Side-chain changes in a minibinder against a NifU N-terminal domain protein

The target was a NIF system FeS cluster assembly NifU N-terminal domain-containing protein from Acidobacteriota, possibly represented here by a single domain.

Target sequence: MNIDPIYQEVILDHYKNPRNCKDIEGISEKGHNASCGDKVEVIAKIEGDKIEDLSVCTKGCAICTASGSIMSEKVKGMNVKEVEEFIEKVKKYLKGELPEDEFKDIFELQALSGVRKLPVRIKCALLPWITLENTLKQNK

Starting minibinder, 84 residues: SELEELLEAFLEINGENSERLRKLKEEIQRARREGKRREAYEAYSELFWEVAASPPDREEDQEIQERLLEALREEMKELIRALQ

The site comprised the target's helical stretch from Asp4 to Lys16, the region from Gly60 to Ile63, and a patch including Leu118 and Arg121. The binder faced it mainly with helices 3 and 4. All structures and effects on binding were computed, not measured. Each variant was built on and compared with the template, the best design up to that point.

Variant 1. A52R produced a large predicted loss. Binder Ala52, in helix 3, had rested against target Ile63 and formed backbone hydrogen bonds with target Ala62 and Ile63. With arginine, the complex could not be modelled reliably. Such a close backbone approach probably left no room for a long, charged side chain.

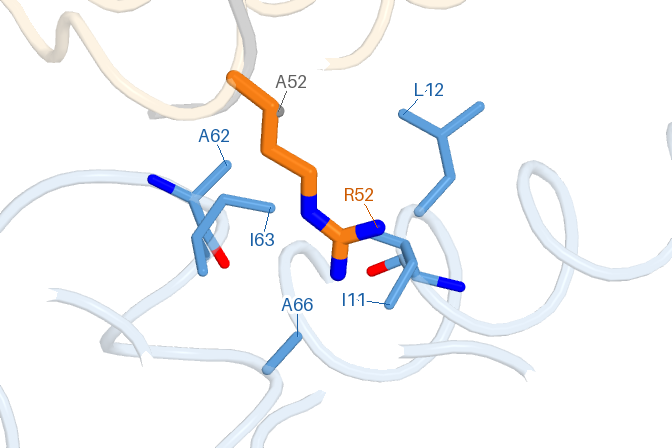
A52R laid onto the template's pose near target Ile11, Leu12, Ala62, Ile63 and Ala66, with the old side chain gray, the new one orange and target residues blue. Dashes in these pictures mark polar contacts in a single prediction; the discussion ignores those that don't recur across predictions.

Variant 2. With R38W+E42D+E50M, all in helix 3, predicted affinity decreased. Binder Trp38 settled against target Ile3, which arginine had only grazed, and Asp42 remained peripheral. Met50 kept little of the glutamate's contact with target Leu118, and binder Glu70 lost its packing against target Leu12. The thinner packing may have outweighed the new contact, but no change was isolated.

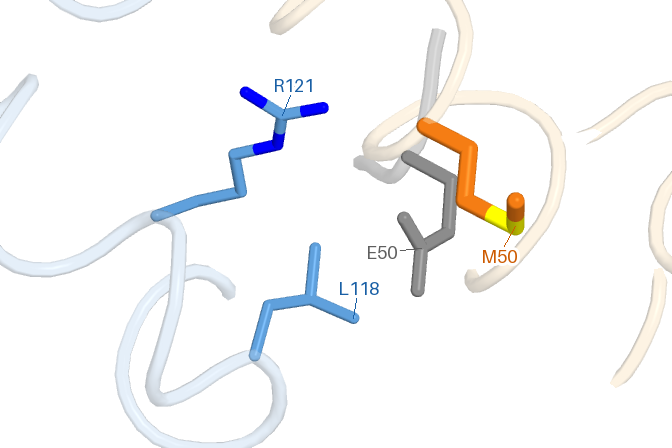
E50M with target Leu118 and Arg121.

Variant 3. F48W+E70Y+K77V gave a predicted gain and became the template. In helix 3, binder Trp48 covered target Gln8, Ile11 and Leu12 as phenylalanine had, and its larger ring may have filled this mostly nonpolar patch better. In helix 4, Tyr70 stayed against target Leu12 and Val77 against target Pro5, while the old salt bridges to target Lys16 and Glu9 disappeared. Binder Ser45 and Arg73 gained hydrogen bonds to target Asp4 and the Pro5 backbone, respectively. The gain could not be assigned to one change.

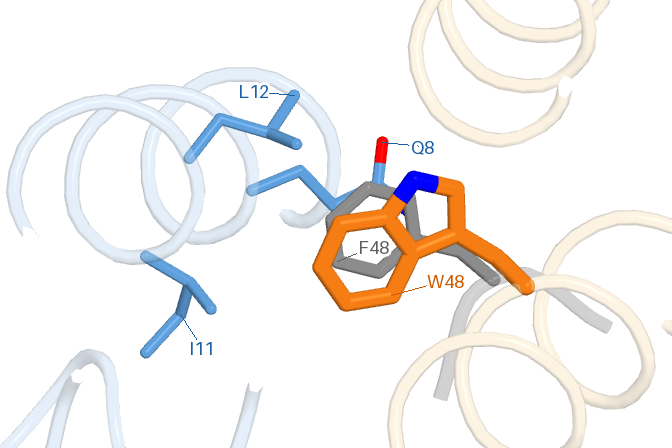
F48W with target Gln8, Ile11 and Leu12.

Variant 4. E16P+N17D+A52R was far inferior by the score, and no dependable binding arrangement emerged. In a binder loop, Glu16 had brushed target Ser35 and Asn17 had hydrogen-bonded to target Arg121. Since A52R alone had been similarly disruptive in variant 1, it was probably sufficient here, leaving the effect of the loop changes unknown.

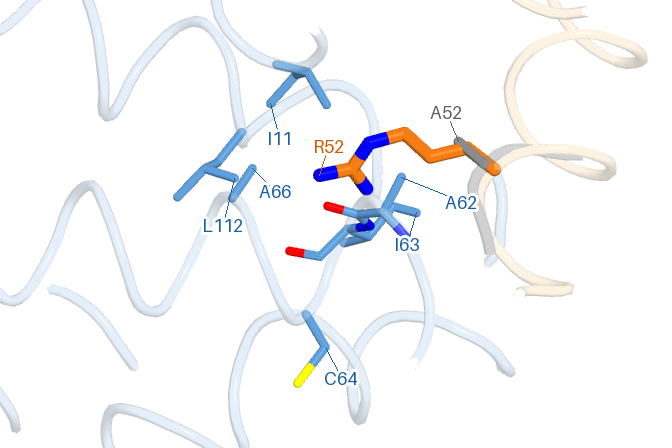
A52R laid onto the template's pose near target Ile11, Ala62, Ile63, Cys64, Ala66 and Leu112.

Variant 5. A52G left predicted affinity about the same, so the template kept alanine. Binder Gly52 gave up the packing against target Ile63 but preserved the backbone hydrogen bonds to target Ala62 and Ile63. Taken with the arginine results, this suggested that small size mattered more than the methyl group itself.

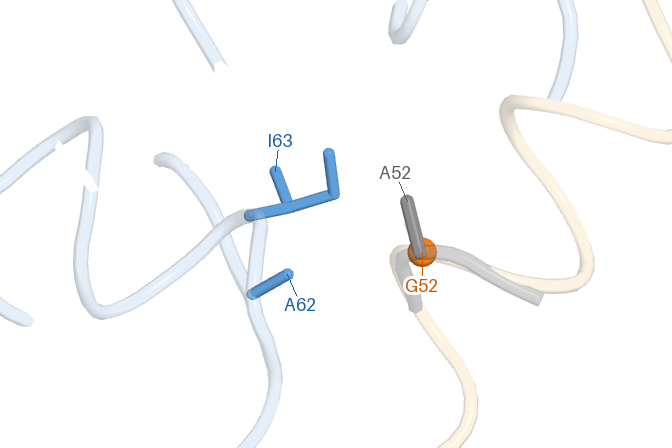
A52G with target Ala62 and Ile63.

Variant 6. Y41T made no real difference to the score and was not kept. Binder Tyr41, in helix 3, had hydrogen-bonded to target Asn2, which the shorter threonine scarcely reached. That bond at the target's N-terminus appeared dispensable, although new contacts elsewhere, such as binder Met76 with target Pro5, may have compensated.

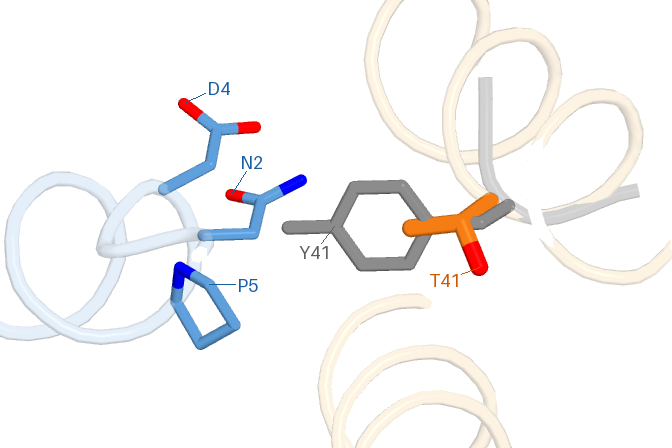
Y41T with target Asn2, Asp4 and Pro5.

Variant 7. After P56K, the modelled interaction was essentially unchanged, and the template stood. Binder Pro56, in the loop after helix 3, had only skimmed target Gly60, and lysine found no lasting partner. The position seemed to lie outside the working interface.

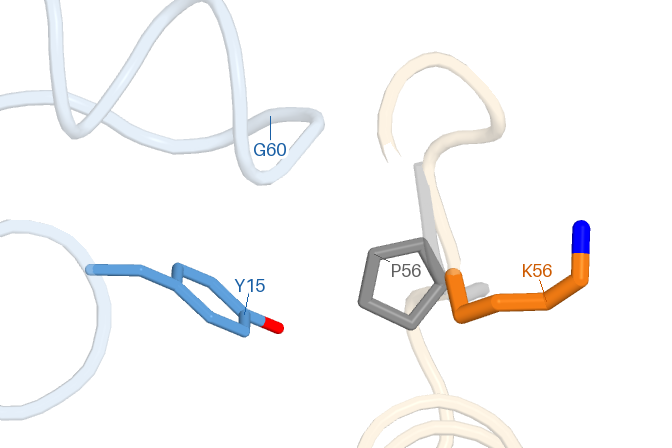
P56K with target Tyr15 and Gly60.

Variant 8. Y70E, a return to the starting residue, scored level with the template, which retained tyrosine. Binder Glu70 made only faint contact with target Leu12, where the ring had packed, and did not recover its salt bridge to target Lys16. The gain in variant 3 therefore probably owed more to F48W, K77V or both.

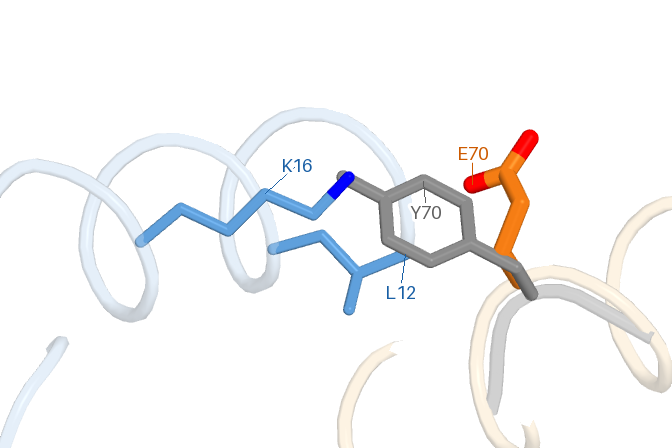
Y70E with target Leu12 and Lys16.

Variant 9. Y41F+L69K+I80S made the modelled interaction much weaker. Binder Phe41 traded the hydrogen bond to target Asn2 for packing against target Met1, Asp4 and Pro5. In helix 4, Lys69 still reached target Leu12 but put a charge beside that nonpolar residue, while Ser80 lost isoleucine's hold on target Met1 and Pro5. Because position 41 had tolerated threonine, the helix 4 changes were the likelier causes.

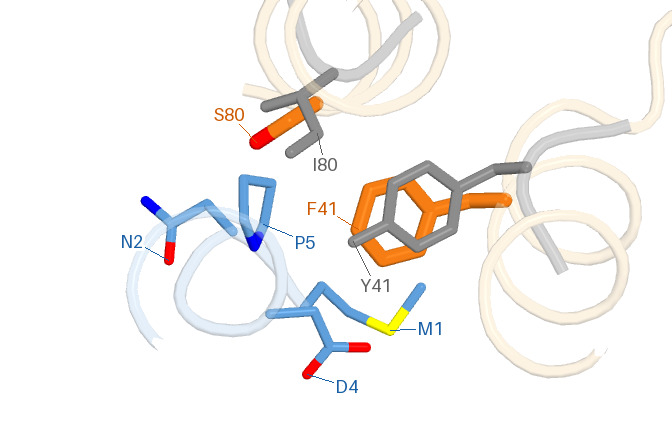
Y41F and I80S with target Met1, Asn2, Asp4 and Pro5.

Variant 10. For W48I+P55N+Q62E, predicted affinity decreased sharply. Binder Ile48 touched target Gln8 but no longer Ile11 or Leu12. In the binder loop, Asn55 hydrogen-bonded to target Asp38 and the Cys36 backbone, but lost proline's contact with target Cys61. In helix 4, Glu62 abandoned target Tyr15. The new polar bonds apparently could not repay the lost packing, with the missing ring at binder position 48 a plausible contributor.

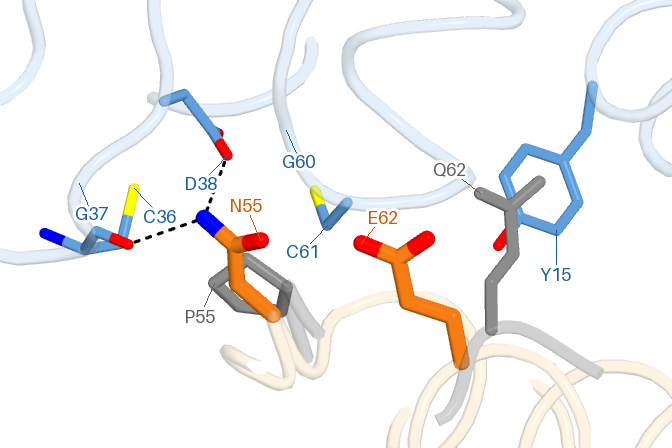
P55N and Q62E with target Tyr15, Cys36, Gly37, Asp38, Gly60 and Cys61.

Variant 11. W48N+W49F+R73L brought a large predicted loss, with no trustworthy model of the complex. Binder Trp48 had covered target Ile11 and Leu12, and Trp49 had spanned target Ile63, Gly114, Val115 and Leu118. Binder Arg73 had formed a salt bridge to target Glu9. Shrinking both tryptophans, one to a polar residue, probably undermined the hydrophobic center of the interface, though the three effects were not separated.

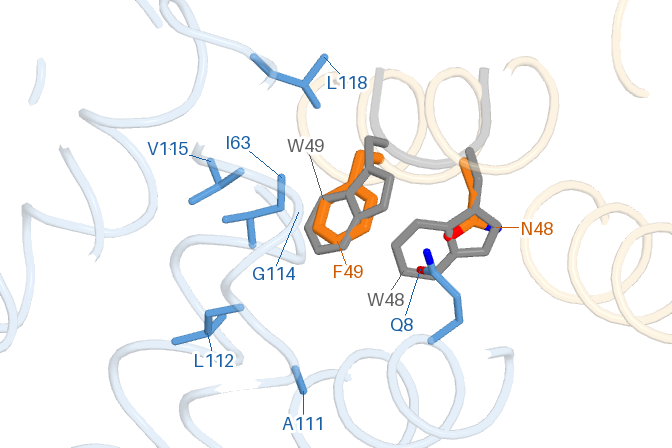
W49F and W48N with target Gln8, Ile63, Ala111, Leu112, Gly114, Val115 and Leu118.

Variant 12. With A53G, the modelled interaction got stronger, and this variant became the template. Binder Gly53, near the end of helix 3, kept the backbone hydrogen bond to target Arg121 but lost alanine's packing against it. Binder Glu46 replaced Glu50 against target Leu118, and binder Ala52 lost its hydrogen bond to target Ile63. These contacts did not clearly explain the gain; glycine may have eased a tight fit.

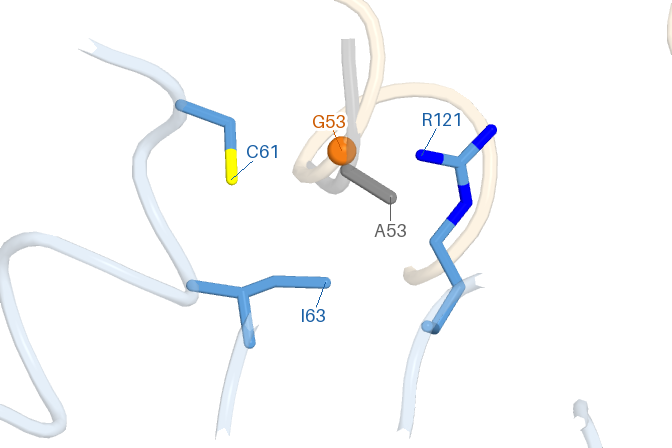
A53G with target Cys61, Ile63 and Arg121.

Variant 13. P55V+Q62R+R73I was neither superior nor inferior by the score and was set aside. Binder Val55 lay against target Gly60 and Cys61 as proline had, and Arg62, like the glutamine in this template, made no persistent contact. Binder Ile73 still touched target Pro5 and Gln8 but lost the Glu9 salt bridge and the hydrogen bond to the Pro5 backbone. Nonpolar contact may have been enough there, unless the changes offset each other.

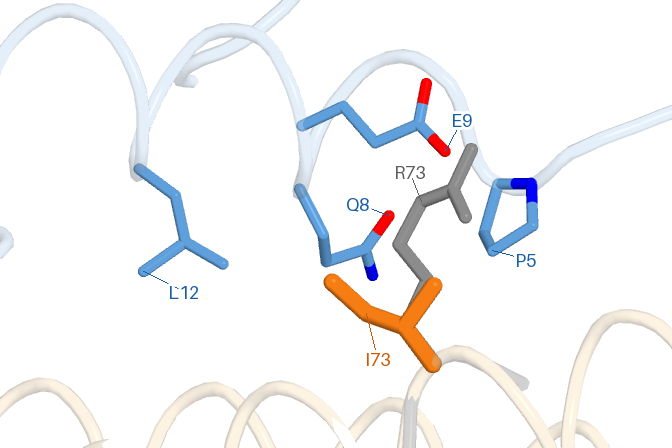
R73I with target Pro5, Gln8, Glu9 and Leu12.

Variant 14. E42N had no appreciable predicted effect, and the template stayed as it was. Neither glutamate nor asparagine at this helix 3 position engaged the target consistently, so removing the charge probably mattered little.

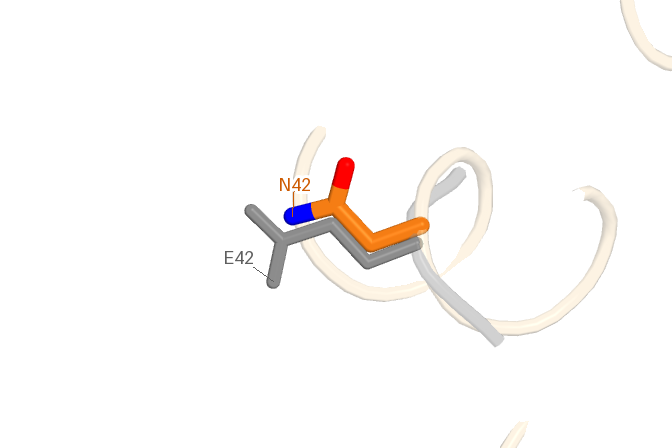
E42N, with no target residue close enough to be drawn.

Variant 15. E42N+Q62R+E66I increased predicted affinity and was carried forward. Binder Asn42 again stayed clear of the target. In helix 4, Ile66 nestled against target Tyr15 and Lys16, which glutamate had hardly reached. Binder Arg62 now lay along target Tyr15 and hydrogen-bonded to its backbone, and binder Gln65 also hydrogen-bonded to that tyrosine. Isoleucine suits both an aromatic ring and lysine's hydrocarbon stem. Since the other two changes had appeared in neutral variants, E66I probably contributed, perhaps by helping Arg62 engage.

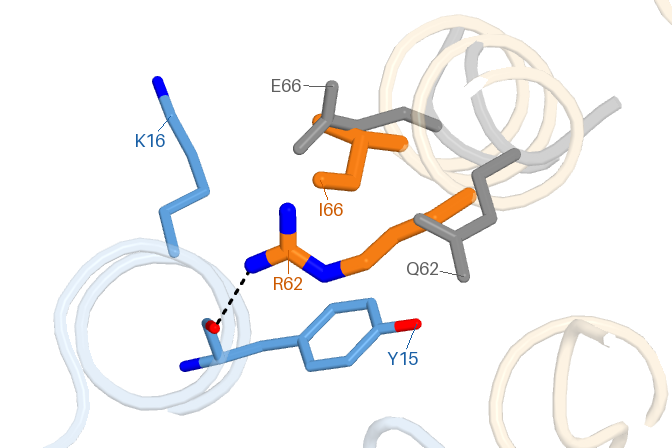
E66I and Q62R with target Tyr15 and Lys16.

Variant 16. S45L+R62L+L69Y scored as far inferior to the template. Binder Leu45, in helix 3, pressed a nonpolar group against charged target Asp4, which serine had only brushed. Binder Leu62 kept contact with target Tyr15 but lost the hydrogen bond to its backbone. The bulkier Tyr69 extended beyond target Leu12 to target Tyr15 and Ala62, while binder Gln65 lost its grip on Tyr15. Crowding and lost hydrogen bonds may have outweighed the added packing.

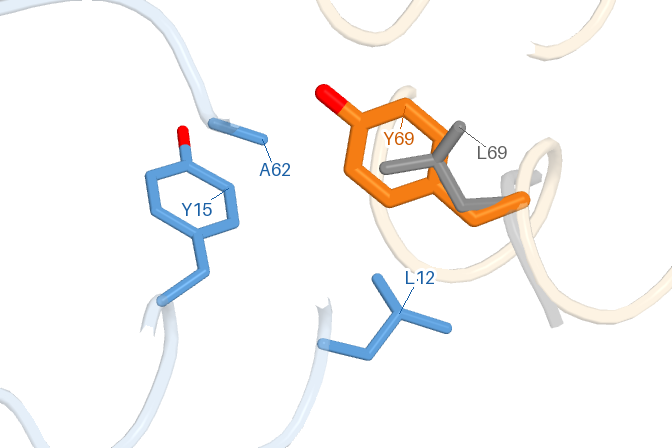
L69Y with target Leu12, Tyr15 and Ala62.

The best design was variant 15, carrying E42N+F48W+A53G+Q62R+E66I+E70Y+K77V. It was far superior to the start by the score, and its interface was predicted with confidence.

Final sequence: SELEELLEAFLEINGENSERLRKLKEEIQRARREGKRREAYNAYSELWWEVAGSPPDREEDREIQIRLLYALREEMVELIRALQ

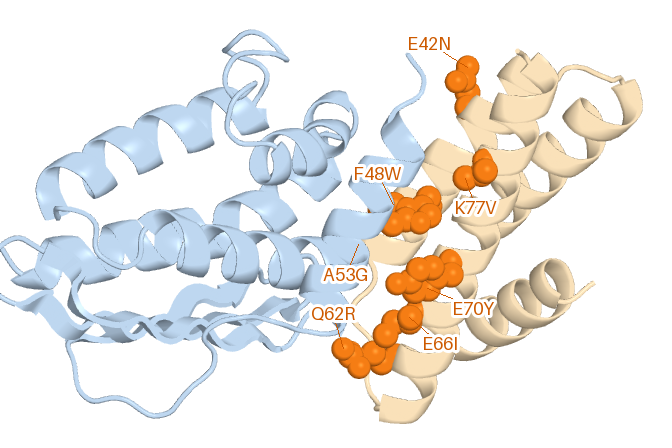
The whole final complex, with the target pale blue, the binder pale orange and side chains that differ from the start as orange spheres.

The predictions favored large aromatics at binder positions 48 and 49, covering target Ile11, Leu12, Ile63 and Leu118. They also favored small residues beside them, alanine or glycine at 52 and glycine at 53, where the binder backbone hydrogen-bonded to target Ala62, Ile63 and Arg121. Along helix 4, the preferred arrangement set binder Arg62, Gln65 and Ile66 around target Tyr15, binder Leu69 against target Leu12, and binder Val77 and Ile80 against target Pro5. Binder positions 41, 42, 56 and 70 tolerated their single changes.

The clearest thing to avoid was arginine at binder position 52, and by inference other bulky residues there. Large predicted losses also accompanied nonaromatic residues at binder position 48, lysine or tyrosine at 69, serine at 80 and leucine at 45, although each of these was tested only alongside other changes.